Scientist: The target is thiamine diphosphokinase from Bacillota: MSTPVSQPAPGTPPDFGFLPPPEPPYALVVAGGDLDEPALAEETARLARGASLCVAADGGLRLLRAVGIWPGVLVGDFDTLTPDEVEAARAAGVTVRAFPPAKDFTDAELALDVARRQLGRAPLYVVGGVGDRIDHTLANLLLAARWWTEGHPVTVLAGPAHVRPLAGPGEVRFRGAPGQTVSLIPLTPQMTGVDTEGLVYPLAGATLTWGNAYAVSNALVGEEGAFRARTGMGLVVLQRRA

The starting minibinder is: NSPGDEYELHFQRVDDGNLYEMILLLNGRELIIDMPYSDDEDEAKAIMERMALDFIAKLAAARA

Backbone model:
């Protein structure tokens, strides 16, 4: 289970992701993820090594262990975690926090709350929490948007895509490769004053209306782009590959 | 009178987080059980104690 980390290739900044890149202090929450996704595993390992705090939620522990990392905190319930998994974490010095099974929160939300209480307004990055469970996916994305408006930046790393809220007035900048898809999905009835930079379909002072099945789906012209908005709230979805 | 494993349970309030906490100290290592504040602290304590004891029992069964 140990992944060698002693001599990674000399790092250039990742060519894919939101800008600026993660810089401490920040927290990483790992709420799940596909172990067969090498880019996600590599991203998780990089983020965990630089994080001021790493919190695993339930099955997210397995992704971290696959890349040879113990989190600082493990969050979950006794019905989800096996006793052996909990004991291994405790033996490794991990702080284990259990919550009753009848809960009003997703595992990702509980882990994010632990991270927020320890690091305040430092940025939060979540690996996982999106996937086959559509209800958890929706809940976690809405949580990220709400916390962003409350001064707690949350970015979701879903493997094939990165998701970051855009609360107007505001700007989200990102990098990638020409032709990569990036979308702005409104979460409020309207987003006004929407501008684009570096994207194939330009917008200048546009109004976007929620509930449009063709929410603005755009693509990078070069290697960097941005969305800006004056009012409203949405999600910027940056796709890893075209 | 349980051979092999020693445990302690400690209840506390974490007012900054609005949580009840039950700390299970099992063989010198902590496991923390959290529960949001409720109208019935005694019921919350009972739930958290049951969780702690269930964990100890499940661990014992897994080692058998």
């Amino acid at each position: 289970m140990s992944t060698p980390v002693s001599q990674p290739a000399p790092g250039t900044p990742p060519d894919f992701g939101f800008l600026p890149p993660p810089e401490p202090p920040y927290a990483l929450v790992v709420a799940g993820g596909d172990l067969d996704e090498p880019a996600l595993a590599e991203e998780t390992a990089r983020l965990a090594r630089g994080a001021s705090l790493c919190v695993a939620a339930d099955g997210g522990l397995r992704l971290l262990r696959a890349v040879g990392i113990w989190p600082g905190v493990l969050v979950g319930d006794f019905d989800t975690l096996t006793p052996d998994e909990v004991e291994a974490a405790r033996a490794a010095g991990v702080t284990v926090r259990a919550f009753p099974p009848a809960k009003d929160f997703t595992d990702a939300e509980l882990a994010l709350d632990v991270a927020r209480r320890q690091l305040g307004r430092a940025p939060l990055y979540v690996v996982g929490g999106v996937g086959d469970r559509i209800d958890h996916t929706l809940a976690n994305l809405l949580l990220a948007a709400r916390w962003w408006t409350e001064g707690h930046p949350v970015t979701v790393l879903a493997g094939p895509a990165h998701v970051r809220p855009l609360a107007g007035p505001g700007e989200v900048r990102f990098r990638g490769a020409p032709g990569q898809t990036v979308s702005l999905i409104p979460l409020t009835p309207q987003m006004t004053g929407v501008d684009t930079e570096g994207l194939v379909y330009p917008l200048a002072g546009a109004t976007l209306t929620w509930g449009n099945a063709y929410a603005v789906s755009n693509a990078l012209v070069g290697e960097e782009g941005a969305f800006r908005a004056r009012t409203g709230m949405g999600l910027v979805v940056l796709q890893r590959r075209a | 009178n349980s051979p092999g494993d020693e445990y302690e349970l400690h209840f506390q309030r974490v007012d900054d987080g609005n949580l009840y906490e039950m700390i299970l100290l099992l063989n010198g290592r902590e496991l923390i059980i959290d529960m949001p504040y409720s109208d019935d602290e005694d019921e919350a304590k009972a739930i958290m104690e049951r969780m702690a004891l269930d964990f100890i029992a499940k661990l014992a069964a897994a080692r058998a």

All structures and binding outcomes here are computed, not measured.

What does M35D/L59Y do? Binder M35, on the third strand, touches target P100, and L59, on the helix, meets target P83 and E87.

Colleague: Predicted affinity decreases, and no reliable pose emerges. Either edit could be responsible.

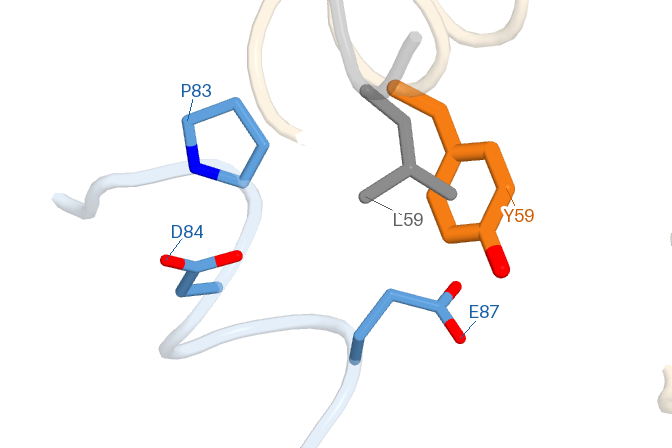
L59Y is shown near target P83, D84 and E87, with the old side chain gray, the new one orange and target residues blue. These views use one predicted model apiece and draw its polar contacts as dashes; the discussion ignores those that don't recur across predictions.

Scientist: And F55K/L59N? Binder F55, also helical, rests against target F78, P83 and V86.

Colleague: Predicted affinity decreases sharply. The placement is uncertain, but polar replacements probably suit that hydrophobic patch poorly.

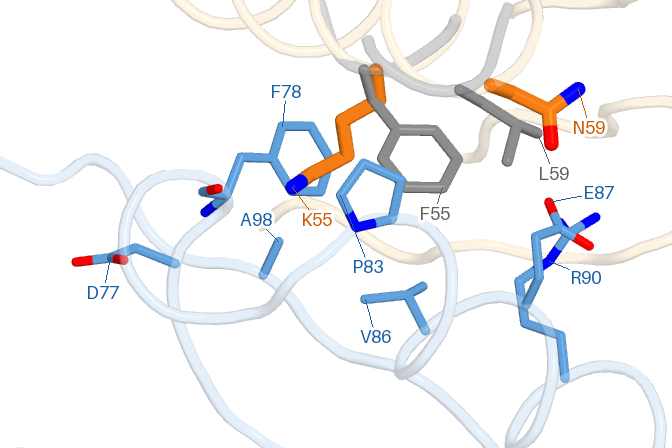
F55K/L59N is laid onto the earlier pose near target F78, P83, V86 and E87.

Scientist: What about R29K/E30Q/D34P/L59Y? On the third strand, R29 and E30 make backbone hydrogen bonds to target R90. D34 salt-bridges target R97 and pairs backbones with A98.

Colleague: It is far inferior by the score, without a dependable pose. Proline lacks an amide hydrogen and may break the strand pairing, though its effect isn't isolated.

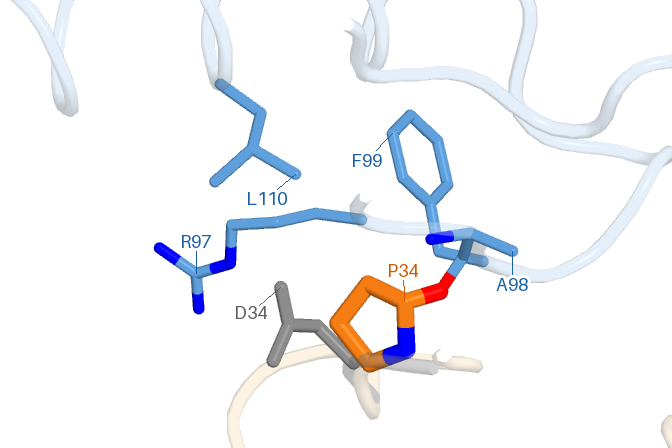
D34P appears beside target R97, A98 and F99.

Scientist: How does M35D/P36V/K58R fare? Third-strand P36 has no steady partner, while helical K58 salt-bridges target D79.

Colleague: Predicted affinity decreases greatly. With no trustworthy pose, contacts cannot say why.

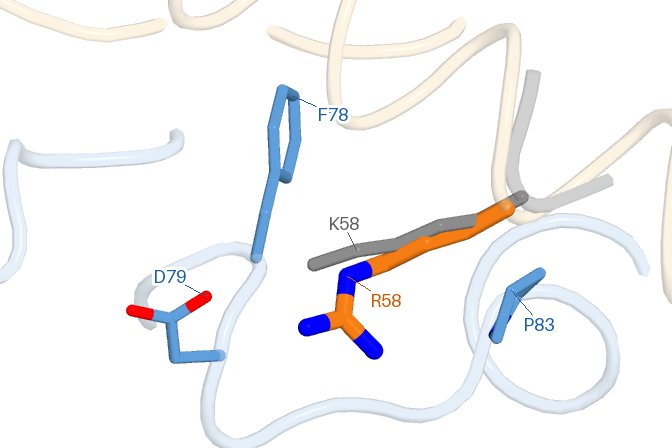
K58R is laid onto the earlier pose near target F78, D79 and P83.

Scientist: Take L19M/E30D/I33L/K58M. Second-strand L19 grazes target R117, and third-strand I33 grazes target A98.

Colleague: This variant is inferior by the score and cannot be placed reliably. Methionine cannot keep K58's salt bridge, which may contribute.

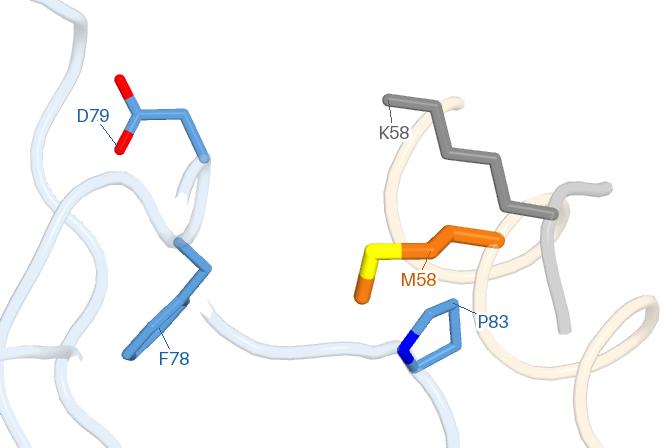
K58M is drawn with target F78, D79 and P83.

Scientist: And R29M/L31N/F55Y/K58W? Third-strand L31 lies against target F78, R90 and V96.

Colleague: Predicted affinity decreases, leaving the pose unresolved. A polar residue at 31 might weaken packing, but all four edits alter interface residues.

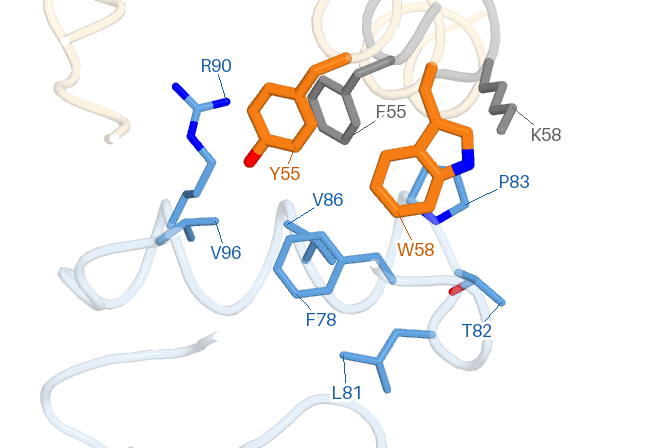
F55Y/K58W appears near target F78, P83 and V86.

Scientist: What of L26W/R29A/D34Q/L59H? The backbone of second-strand L26 hydrogen-bonds to target R90.

Colleague: By the score it is far inferior, with no convincing pose. Losing the charge that paired with target R97 is one possible cause.

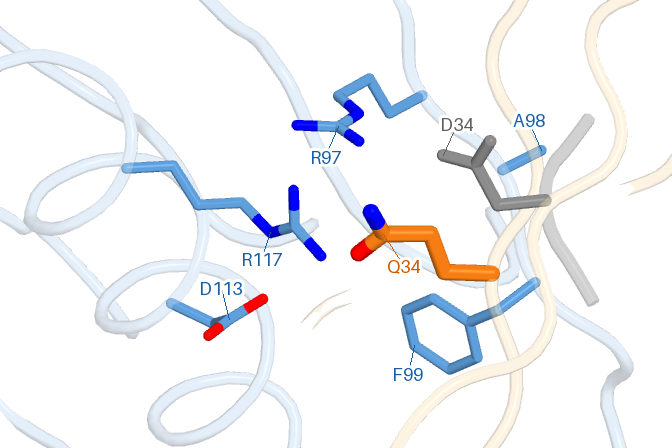
D34Q is shown with target R97, A98 and F99.

Scientist: What about D34F/K58R? These replace the binder residues salt-bridged to target R97 and D79.

Colleague: Predicted affinity increases greatly, and this becomes the working design. The pose shifts. Both new side chains lie against target F78, and R58 hydrogen-bonds to the backbone of target F78 and L81. Binder M35 now pairs with target A98. Target R90 loses its bonds to binder L26 and R29 but gains a salt bridge with E30. Enclosing F78 plausibly drives the gain, though neither edit is tested alone.

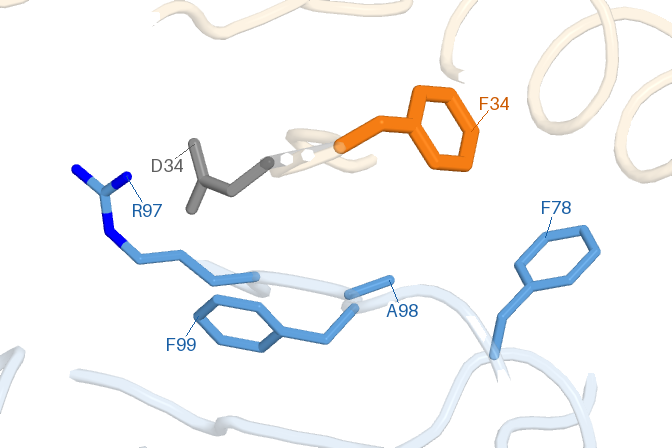
D34F is drawn with target F78, R97, A98 and F99.

Scientist: From there, how does L31F/M51I do? L31 now touches target V86, and helical M51 contacts target F78, A98, F99 and P100.

Colleague: There is a large decrease in predicted affinity, and no reliable pose. A bulkier ring at 31 or a branched side chain at 51 may fit badly.

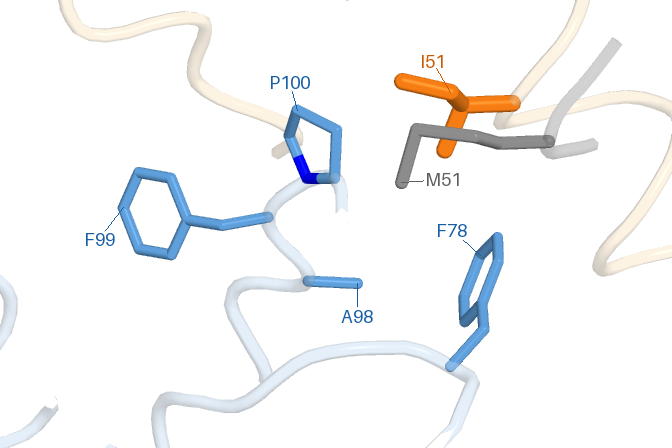
M51I appears among target F78, A98, F99 and P100.

Scientist: And E30Q/M48L/R58K/L59Y? E30 and R58 hold the contacts just described, L59 only brushes target P83 and E87, and helical M48 has no lasting contact.

Colleague: It is inferior by the score. Y59 meets target P83 and hydrogen-bonds to E87, but Q30 loses the salt bridge and K58 the bonds to the target backbone. Those losses seem to outweigh the gain.

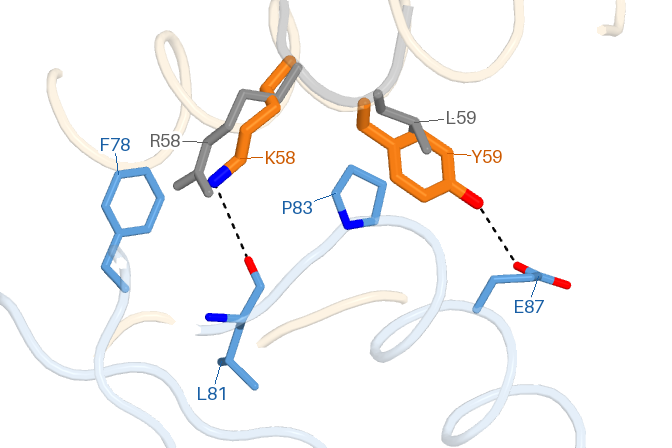
R58K/L59Y is shown near target F78, L81, P83 and E87.

Scientist: What about M48L/R50Q/R58K/L59Y? It keeps E30, and helical R50 has no steady target partner.

Colleague: Predicted affinity decreases. Y59 makes the same contacts, K58 leans on target P83, and binder E30 loses target R90 anyway. Lysine's missing backbone bonds are a plausible shared cause.

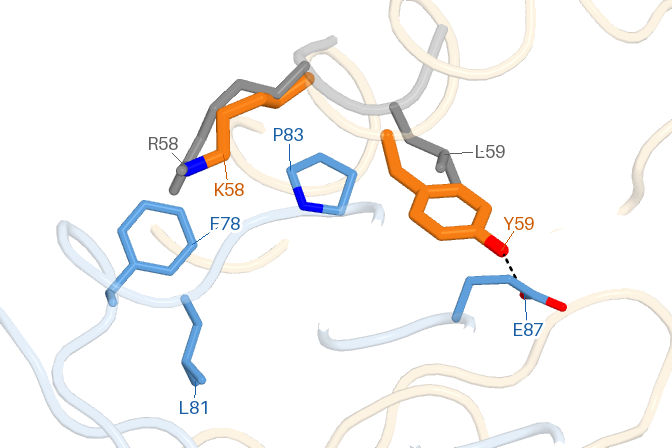
R58K/L59Y is drawn with target F78, L81, P83 and E87.

Scientist: How about H10Y/M35D/P36V? First-strand H10 has no regular contact, M35 lies against target R97 and F99, and P36 skims target P100.

Colleague: It is superior by the score and becomes the working design. D35 salt-bridges target R97 while keeping the backbone pairing, and V36 packs against target P100. Binder Y37 trades P100 for a hydrogen bond to target D113, while Y10 stays unengaged. M35D/P36V featured in a losing variant earlier, so its value may depend on the shifted pose, where D35 takes over D34's old role.

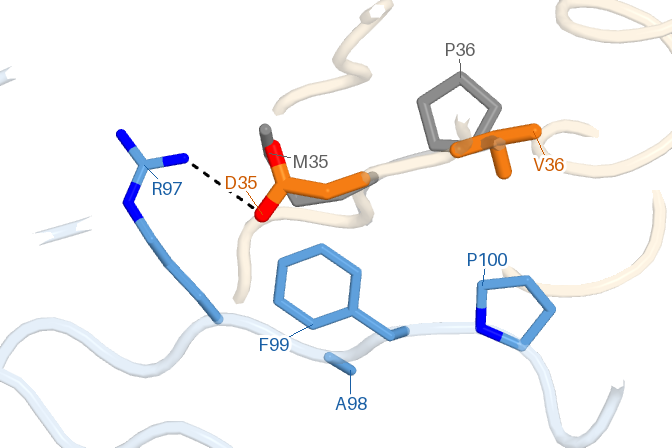
M35D/P36V appears beside target R97, A98, F99 and P100.

Scientist: And D35M/V36P/R58K? That restores the starting residues at positions touching target R97, P100 and the F78 and L81 backbone.

Colleague: Predicted affinity decreases steeply. Pairing with target A98 survives, but the salt bridge and R58's hydrogen bonds vanish, and P36 hardly reaches target P100. The losses probably add up.

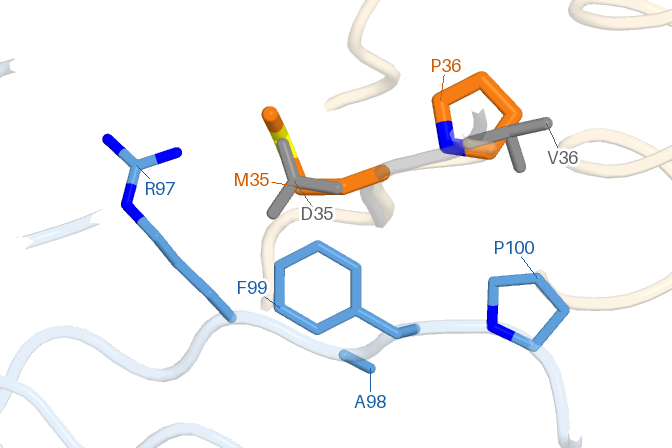
D35M/V36P is shown beside target R97, A98, F99 and P100.

Scientist: What does L31Y/M51R do? L31 sits against target V86 and R90, and M51 against target F78 and P100.

Colleague: It is far inferior by the score, with no settled pose. Charge in a hydrophobic site could be costly, as could a ring at 31. These positions again change together, so the cause stays ambiguous.

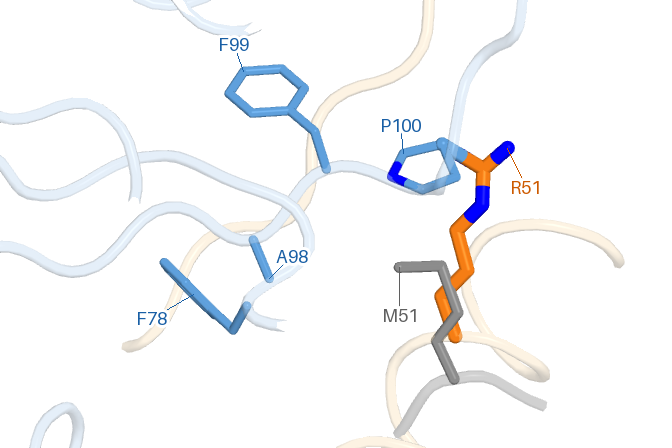
M51R appears among target F78, A98, F99 and P100.

Scientist: And E30V/D35S/R58K/L59R? E30 now only grazes target R90 and T95, L59 touches target E87, and D35 and R58 hold their polar contacts.

Colleague: Predicted affinity is essentially unchanged, so the working design stays. S35 hydrogen-bonds to target R97, V30's backbone bonds to target R90, and R59 packs against target P83 and salt-bridges E87. These may offset the lost D35 salt bridge and R58 bonds.

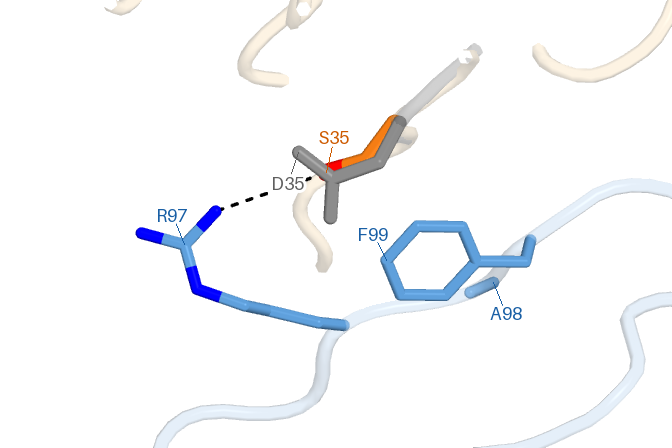
D35S is drawn with target R97, A98 and F99.

Scientist: What about V14S/L26E/R50Q/L53R? V14, in a loop, brushes target R117, while L26 and the helical R50 and L53 lack steady contacts.

Colleague: Predicted affinity increases, making this the working design. S14 hydrogen-bonds to target R117, and E26 meets target R90 through a salt bridge and a backbone bond. Binder R29 regains its bond to R90, although binder R63 brings a like charge close and L31 leaves target V86. Q50 and R53 remain unengaged, so the new polar contacts are the likelier explanation, though no edit is isolated.

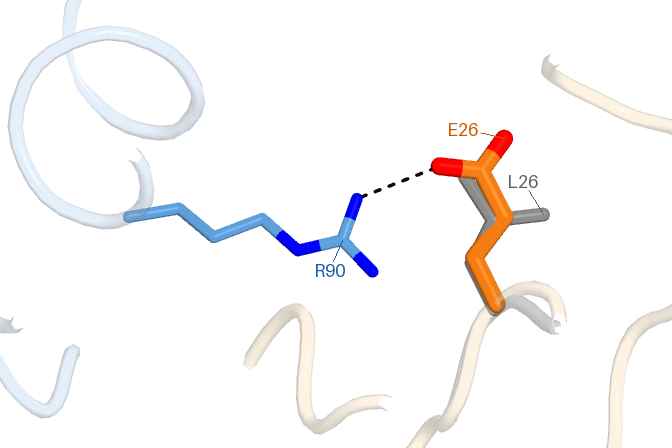
L26E is shown with target R90.

Scientist: Which design is best overall?

Colleague: This one, far superior to the start by the score. It carries H10Y/V14S/L26E/D34F/M35D/P36V/R50Q/L53R/K58R: NSPGDEYELYFQRSDDGNLYEMILLENGRELIIFDVYSDDEDEAKAIMEQMARDFIARLAAARA

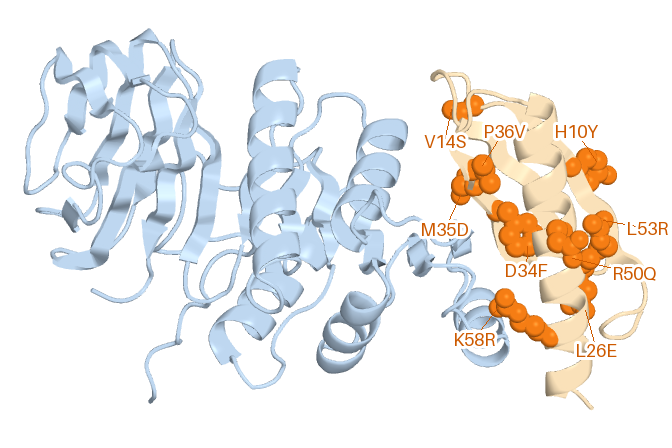
The final complex shows the target in pale blue and the binder in pale orange, with side chains that differ from the start as orange spheres.

Scientist: So what does this target want from a binder?

Colleague: The predictions favor a strand that pairs with target V96 and A98, here through binder I33 and D35. They favor hydrophobic side chains around target F78, supplied by F34, M51 and F55, with arginine at 58 reaching the nearby target backbone. Binder V36 covers target P100, and aromatic Y37 meets target F99, F105 and L110. Around this core, they favor acidic or hydrogen-bonding partners for the target's arginines: binder E21 and D35 for R97, E26 for R90, and S14 and D16 for R117.

They disfavor proline in the paired stretch, positive charge at 51 or 55, aromatic rings at 31, and lysine at 58 without compensating contacts. Each warning comes from combined edits, and the side chain a position prefers may change when the pose shifts.